# Designing an antibody Fv against (S)-ureidoglycine aminohydrolase cupin domain-containing protein

Target sequence: MVKATVMSDATTADPGKHILKSTSTTPGQTEVSQGLWGGNGLRTGIWEVTPGTFTSTRDGYNEICQILSGTATITESNGNSFDIGPGSLFVTPAGWEGTWTIHTTLRKMWVVQDISGAVD

Starting Fv, with heavy (HC) and light (LC) chains each numbered sequentially: VH: QVQLVQSGAEVKKPGASVKVSCKASGYTFKYSYMNWMRQAPGQGLEWMGWISREDGKPTYADKFQGRVTFTLDTSISTAYMELSRLRSDDTAVYYCARARNYQDHGFVGIDIWGQGTLVTVSS VL: DVVMTQSPLSLPVTLGQPASISCRSSQSVLSGLGNNLLHWYLQKPGQSPQLLIYLASYRASGVPDRFSGSGSGTDFTLKISRVEAEDVGVYYCMQSLQLPLTFGQGTKLEIK

Here is the predicted structure of the unmutated complex.
């Protein structure tokens, strides 16, 4: 039987135990990820990270996300930058590379779409 | 779409070497690994190792260390596997296959496989 | 090395009936980020393996929803709710937490 999956308050839900962030350039930065649902090349969940800087890539997948809490500056590989905070909705498409600088502990909801083999 | 196209079947004598090519077409991912597996007739799958597309560094399964070499030619999007000092029990179908790393969301594993290359080693 | 043990190794199934395949690992495949690095593949007769389920429970693109995966740590299950003729082949589990990557022995599913 197909059933809905719900997280009643993604902003305050317990995301699990933080671990050290391996891609961080800031000593002591931690993260946690909690998947909610997936199928047919899609996955969704929440993610939380403490202040610091890390490099991020989107190799073979798109990511749609909305910031639930916290603030950051995104710097793209071409040098362009923009700020994000609660309510920000944005897409980092496949092939994207950038750096996140987290200013206050940040939580996002995320959707990952596998585009195996697709190129735009 | 991404495709992995391998070179054709080969027949070799014991003691020879074989070099199998694997050409990627479509989108090639910077943070991926090209894996090599083999499957002896009627048997299961065996991982031989992988080569990082980011830095070209290979990792070999211990069983093949010293006999296998993985290389990349990024100018033509082609990976190579060379197995030396062939024995009759090296007769197998050899597969290349892509593994992807969803950096912030964990390793996804092997998702795209080549069609396979039969290597027959007989005296 | 992490040893992957499948059961059963041979699985004859009546068309339209459910099927279940077990995979056990000799040590946990749960990553530090909370993902089970356990994947399922189907190799249809004469074909290369194809990914069915990744990270224990997520269906790969294009895989019918009659396939489902479950489990955590060391014990995993692949289920087919209603077996169809196109499901014939050998099913493998594979772990990607530690090198070398290791496969189960395979489970041959066939219609009886």
């Amino acid at each position: 039987m197909v059933k809905a999956t719900v997280m009643s308050d993604a902003t305050t839900a317990d995301p699990g135990k933080h671990i050290l962030k391996s891609t961080s350039t800031t000593p002591g930065q931690t993260e946690v990820s909690q998947g909610l649902w997936g199928g047919n090349g899609l996955r969704t969940g929440i993610w939380e990270v403490t202040p610091g800087t890390f490099t991020s890539t989107r190799d073979g997948y798109n990511e749609i996300c909305q910031i639930l809490s916290g603030t950051a500056t995104i710097t793209e590989s071409n040098g362009n930058s923009f700020d994000i905070g609660p309510g920000s909705l944005f897409v980092t498409p496949a092939g994207w590379e950038g750096t996140w600088t987290i200013h206050t502990t940040l939580r996002k909801m995320w959707v990952v779409q596998d585009i195996s083999g697709a190129v735009d | 779409q991404v495709q992995l196209v391998q070179s054709g079947a080969e027949v070799k004598k014991p003691g020879a070497s074989v070099k199998v090519s694997c050409k990627a077409s479509g989108y090639t991912f910077k943070y991926s690994y090209m894996n090599w597996m083999r499957q002896a007739p009627g048997q299961g799958l065996e991982w031989m190792g992988w080569i990082s597309r980011e830095d070209g560094k290979p990792t070999y399964a211990d069983k093949f260390q010293g006999r296998v070499t993985f290389t990349l030619d990024t100018s033509i999007s082609t990976a190579y596997m060379e197995l030396s000092r062939l024995r009759s029990d090296d007769t197998a179908v050899y597969y290349c296959a892509r593994a992807r790393n969803y950096q912030d969301h964990g390793f996804v594993g092997i998702d795209i496989w080549g069609q396979g290359t039969l290597v027959t080693v007989s005296s | 090395d992490v040893v992957m043990t499948q059961s059963p190794l041979s699985l004859p199934v009546t068309l339209g009936q459910p099927a279940s395949i077990s995979c056990r690992s000799s040590q946990s495949v749960l990553s530090g980020l909370g993902n089970n690095l356990l994947h399922w593949y189907l190799q249809k007769p004469g074909q290369s393996p194809q990914l069915l389920i990744y990270l224990a429970s997520y269906r790969a693109s294009g895989v019918p929803d009659r396939f489902s995966g479950s489990g955590s740590g060391t014990d995993f299950t692949l289920k087919i709710s209603r077996v169809e003729a196109e499901d014939v082949g050998v099913y493998y589990c594979m772990q990607s937490l530690q090198l070398p990557l290791t496969f189960g022995q395979g489970t041959k599913l066939e219609i009886k």

All structures and binding effects here are inferred by computation, not observed in experiments.

## HC Gln103Arg / LC Ser61His

Q: The starting Fv has no reliable placement on the target, so the contacts of HC Gln103 (CDR-H3) and LC Ser61 (CDR-L2) are unknown. True or false: these mutations weaken predicted binding.

A: False, predicted binding strengthens, and both are carried forward. HC Arg103 rests against target Thr57, and LC His61 against target Asn40. Either contact might help settle the Fv.

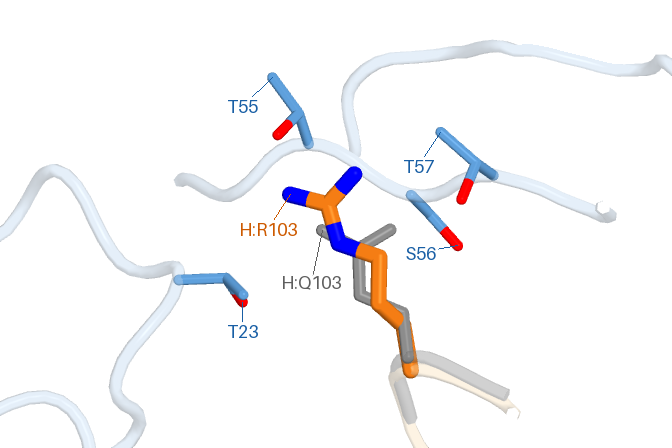
HC Gln103Arg, with the old side chain gray, the new one orange, and target Thr23, Thr55, Ser56 and Thr57 blue. Each close-up shows one of several predicted models, with close polar atoms joined by dashes; the discussion ignores those that don't recur across predictions.

## HC Asp104Glu/His105Ile / LC His61Leu

Q: In CDR-H3, HC Asp104 hydrogen-bonds to target Ser56, while HC His105 bonds to target Glu63 and lies against Trp110 and Val112. LC His61 touches target Asn40. Do these mutations compromise recognition?

A: Yes, predicted recognition is severely compromised, and they are discarded. No dependable complex emerges. A longer acid may misplace one hydrogen bond and isoleucine cannot make the other, but the three effects cannot be separated.

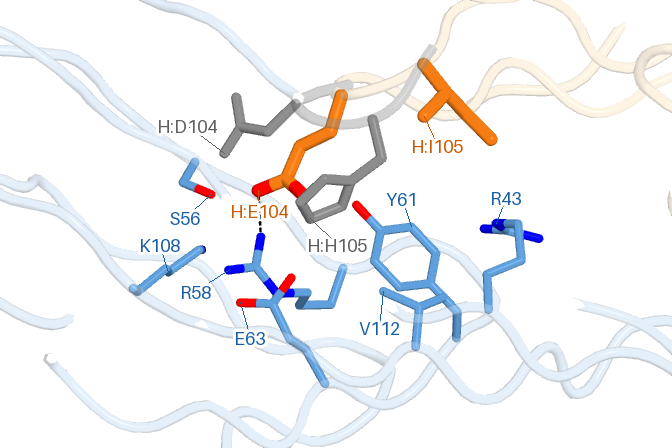
HC Asp104Glu/His105Ile with target Ser56, Arg58, Glu63 and Val112.

## HC Tyr102Ser

Q: HC Tyr102 (CDR-H3) nestles against target Tyr61, Val112 and Asp114, hydrogen-bonding to the last. What happens to binding with serine here?

A: Predicted binding deteriorates, so tyrosine stays. The Fv's placement becomes uncertain. Serine keeps a hydroxyl but probably lacks the reach and packing surface that the ring provides.

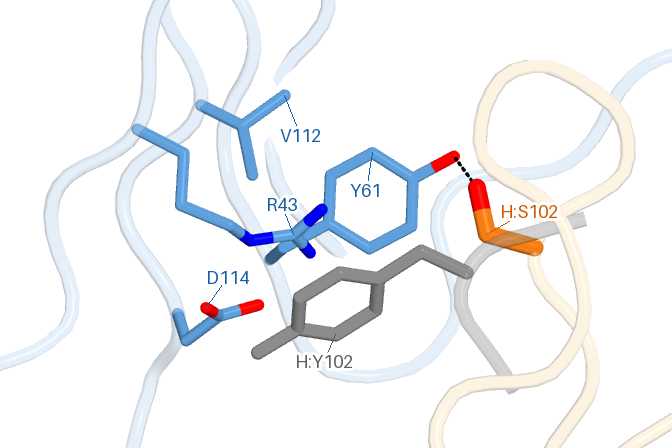
HC Tyr102Ser with target Arg43, Tyr61, Val112 and Asp114.

## HC Arg100Asn/His105Val / LC Leu55Trp

Q: HC Arg100 (CDR-H3) forms a salt bridge with target Asp114 and hydrogen-bonds to target Ser116 and the Asp59 and Gly60 backbone. HC His105 bonds to target Glu63, and LC Leu55 (CDR-L2) touches target Arg43. True or false: this mutant is a weaker predicted binder.

A: True, it is computed to be much weaker and is dropped. It finds no convincing binding mode. Lost polar contacts or crowding by tryptophan could each contribute.

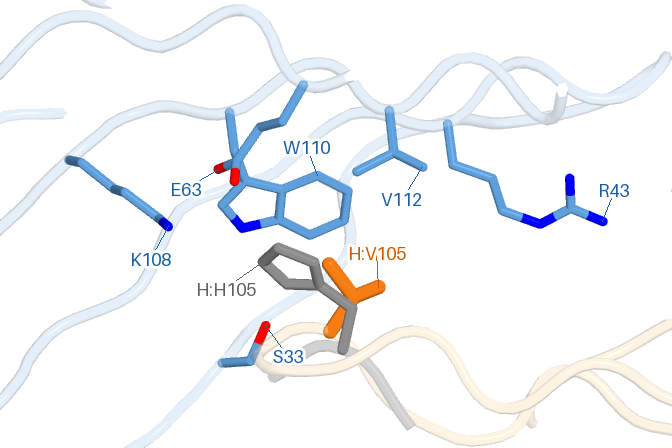
HC His105Val with target Glu63, Trp110 and Val112.

## HC Tyr31Glu/Arg103Ile / LC Leu33Thr

Q: HC Tyr31 (CDR-H1) lies against target Thr57 and Asp59, HC Arg103 against target Thr57, and LC Leu33 (CDR-L1) against target Ile19 and Glu31. Do these mutations compromise recognition?

A: Yes, modelled recognition suffers badly, and none is kept. The new contacts cannot be assigned. Glutamate may be repelled by target Asp59 and threonine offers less nonpolar surface, though no single mutation can be blamed.

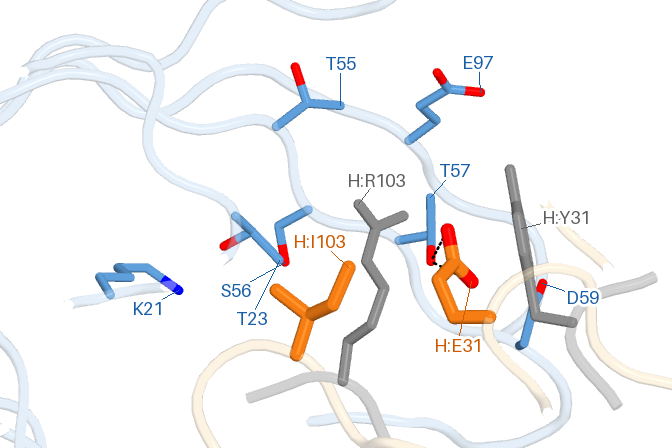
HC Tyr31Glu/Arg103Ile with target Thr23, Thr57, Asp59 and Glu97.

## HC Lys30His/Tyr102Ile / LC His61Gln

Q: The backbone of HC Lys30 (CDR-H1) hydrogen-bonds to target Asp59, HC Tyr102 engages target Tyr61, Val112 and Asp114, and LC His61 meets target Asn40. What happens to binding when all three change?

A: Binding is predicted to deteriorate sharply, so the best design so far stands. The model settles on no clear arrangement. Losing the tyrosine is a plausible cause, given the serine result, but the other mutations may share responsibility.

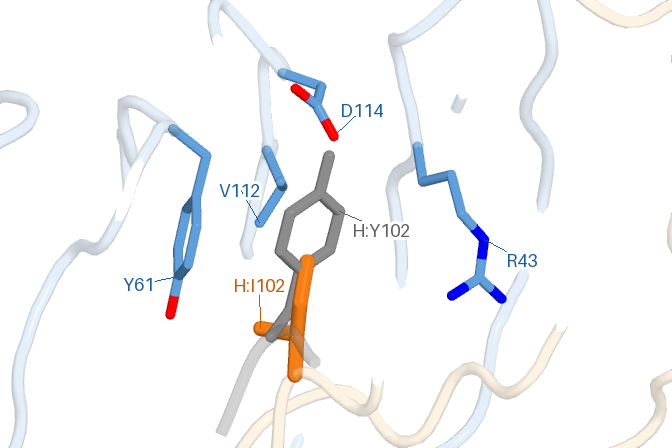
HC Tyr102Ile with target Arg43, Tyr61, Val112 and Asp114.

## HC His105Asp

Q: HC His105 hydrogen-bonds to target Glu63 and sits against target Trp110 and Val112. True or false: aspartate here weakens predicted binding.

A: True, predicted binding weakens, and histidine is retained. The complex is no longer well defined. Aspartate probably brings a negative charge close to target Glu63 while giving up the ring's packing.

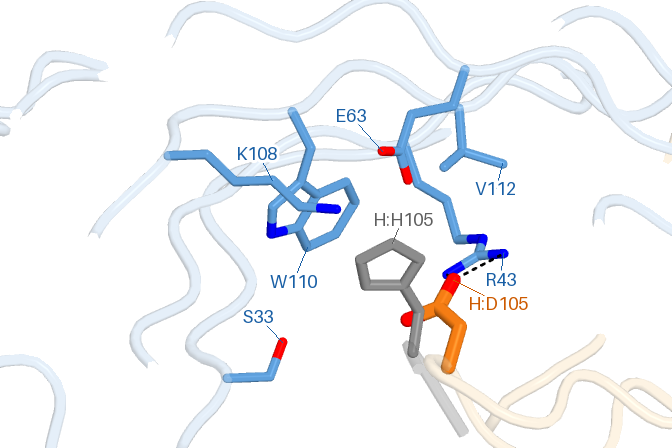
HC His105Asp with target Glu63, Trp110 and Val112.

## HC Arg100Ser

Q: HC Arg100 links the backbone of target Asp59 and Gly60 with target Asp114 and Ser116. Does serine compromise recognition?

A: Yes, computed recognition is greatly compromised, and the mutant is set aside. It has no trustworthy pose. In this design, arginine's polar links may steady the loop in a way that small, flexible serine cannot.

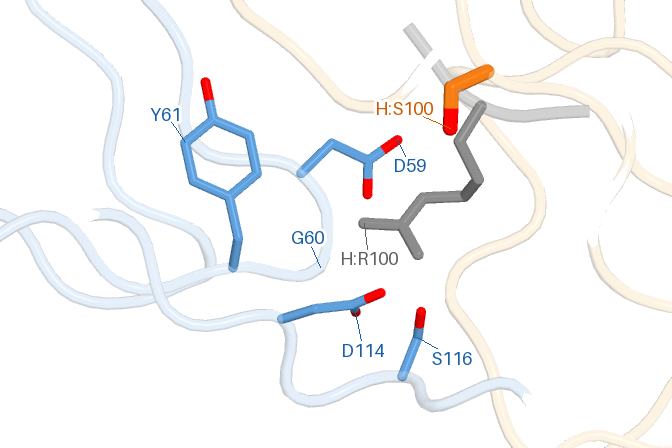
HC Arg100Ser, overlaid on the earlier design's pose, with target Asp59, Gly60, Asp114 and Ser116.

## HC Tyr31Trp

Q: HC Tyr31 leans on target Thr57 and Asp59, and its backbone hydrogen-bonds to the latter. What happens to binding with tryptophan here?

A: Modelled binding deteriorates steeply, so tyrosine remains. The Fv cannot be placed reliably. The larger ring may not fit, which suggests that being aromatic is not enough.

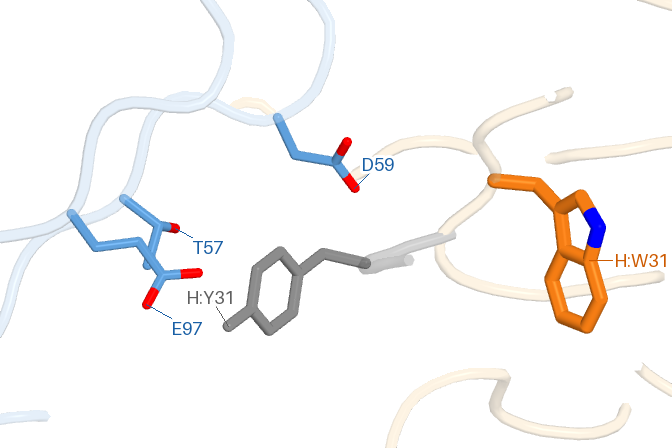
HC Tyr31Trp, overlaid on the earlier design's pose, with target Thr57, Asp59 and Glu97.

## HC Arg100Tyr/Arg103Glu

Q: HC Arg100 pairs with target Asp114, and HC Arg103 touches target Thr57. True or false: these replacements make a weaker predicted binder.

A: True, it is expected to be weaker, and neither mutation is adopted. Its contacts are unresolved. Removing two positive charges and adding a negative one may suit this acidic patch poorly. The contacts do not explain why the loss is milder than with HC Arg100Ser.

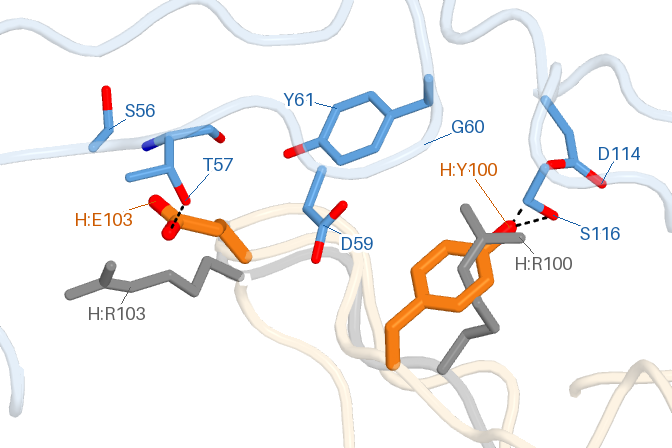
HC Arg100Tyr/Arg103Glu with target Thr57, Asp59, Gly60 and Asp114.

## HC Phe107Tyr

Q: HC Phe107 (CDR-H3) makes no consistent contact with the target. Does adding a hydroxyl compromise recognition?

A: No, predicted recognition improves greatly, making this the best design so far. HC Tyr107 lies against target Arg43 and hydrogen-bonds to it, so the hydroxyl probably supplies a new anchor.

The Fv also shifts. HC Gly26 gains a backbone-to-backbone hydrogen bond with target Ala118, and HC Tyr31 reaches target Glu97, while HC Phe29 and Arg98 let go of target Ser116. HC Arg100 trades its salt bridge with target Asp114 for simple packing.

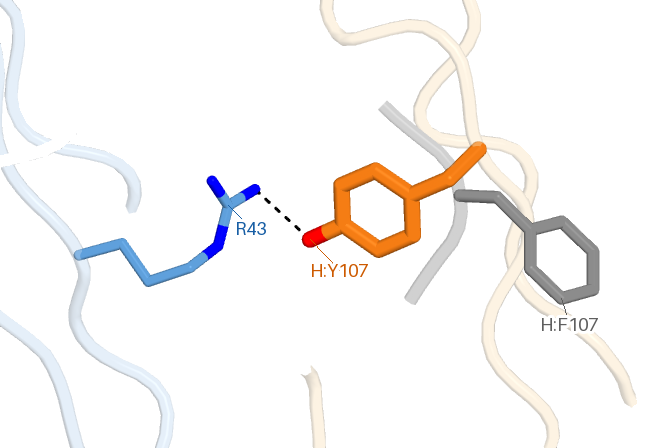
HC Phe107Tyr with target Arg43.

## LC His61Ser

Q: LC His61 now both touches and hydrogen-bonds to target Asn40. What happens to binding when it reverts to serine?

A: Predicted binding stays about level, and the best design so far keeps histidine. Serine only grazes target Asn40 and Gly41, so the histidine's contacts seem to add little in this pose.

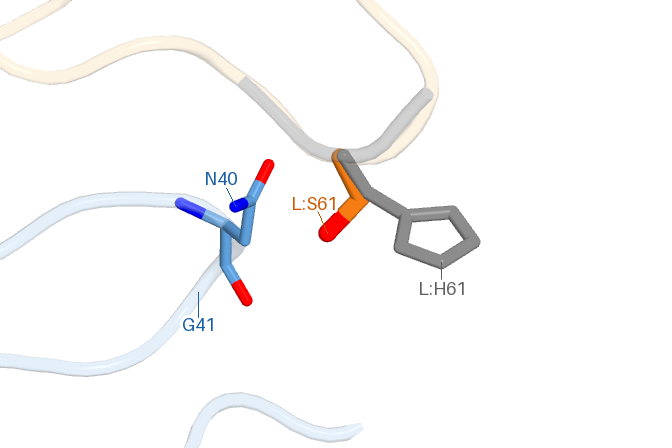
LC His61Ser with target Asn40 and Gly41.

## HC Gly56Leu

Q: HC Gly56 (CDR-H2) has no lasting contact with the target. True or false: leucine here weakens predicted binding.

A: False; predicted binding barely shifts, and the mutation is not carried forward. Leucine finds no steady partner either, probably because the position lies outside the interface.

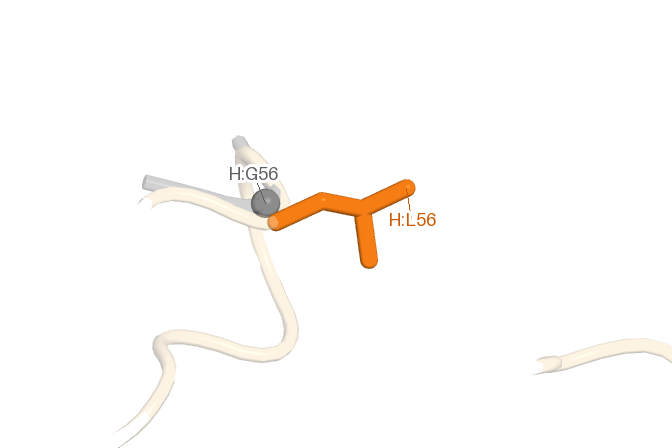
HC Gly56Leu, with no target residue near enough to be drawn.

## HC Arg100Pro/Gly109Leu / LC His61Ser

Q: HC Arg100 now hydrogen-bonds to the backbone of target Gly60 and Ile115 and rests on target Asp114. HC Gly109 (CDR-H3) has no regular target partner, and LC His61 bonds to target Asn40. Do these mutations compromise recognition?

A: No, predicted recognition improves, and all three are kept. HC Pro100 only brushes target Asp59 and Gly60, HC Leu109 makes no persistent contact, and LC Ser61 skims target Asn40 and Gly41. LC Tyr54 gains a hydrogen bond to target Asp114 and loses one to the target Gly41 backbone.

The mutated residues' own contacts do not explain the gain. LC His61Ser alone was neutral, so the HC pair may help by shaping CDR-H3, though neither can be credited individually. Arginine may also have become easier to replace once its salt bridge was gone.

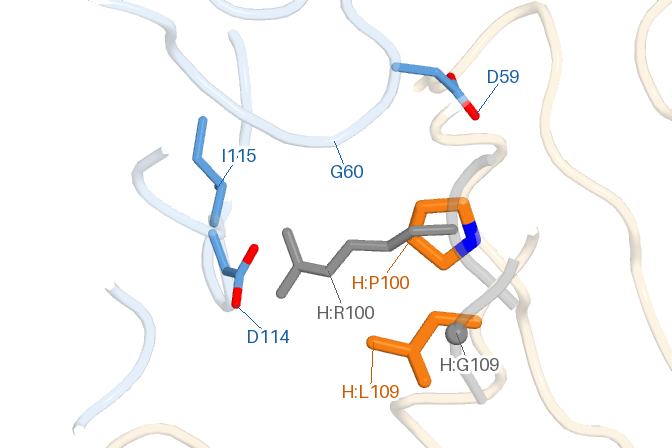
HC Arg100Pro/Gly109Leu with target Asp59, Gly60, Asp114 and Ile115.

## The resulting design

The best design overall carries HC Arg100Pro/Gln103Arg/Phe107Tyr/Gly109Leu with the original LC, and is predicted to bind far better than the starting Fv.

Its sequence: VH: QVQLVQSGAEVKKPGASVKVSCKASGYTFKYSYMNWMRQAPGQGLEWMGWISREDGKPTYADKFQGRVTFTLDTSISTAYMELSRLRSDDTAVYYCARAPNYRDHGYVLIDIWGQGTLVTVSS VL: DVVMTQSPLSLPVTLGQPASISCRSSQSVLSGLGNNLLHWYLQKPGQSPQLLIYLASYRASGVPDRFSGSGSGTDFTLKISRVEAEDVGVYYCMQSLQLPLTFGQGTKLEIK

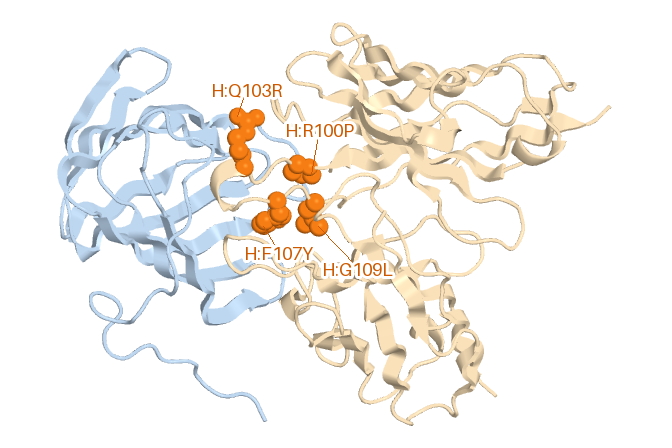
The whole final complex, with the target pale blue, the binder pale orange, and side chains that differ from the start as orange spheres.

## What this target wants from a binder

The predictions favor CDR-H3 rings that both pack and hydrogen-bond: HC Tyr102 at target Tyr61 and Asp114, HC His105 at target Glu63, Trp110 and Val112, and HC Tyr107 at target Arg43. In CDR-H1, HC Tyr31 does likewise at target Thr57, Asp59 and Glu97. Single mutations support each of these choices.

Other modelled contacts were never tested alone. HC Asp104 forms a salt bridge with target Arg58, as HC Lys30 does with target Glu97, and HC Arg103 ends up against target Thr23. LC Leu33 covers target Ile19 and Val32, while LC Tyr54, Leu55 and Tyr58 gather around target Arg43.

The predictions disfavor shrinking HC Tyr102, enlarging HC Tyr31, and placing an acid at HC 105. HC 100 seems to depend on context: serine is costly before the pose shifts, whereas proline is accommodated afterwards, alongside HC Leu109. The single mutations at HC 56 and LC 61 make little predicted difference.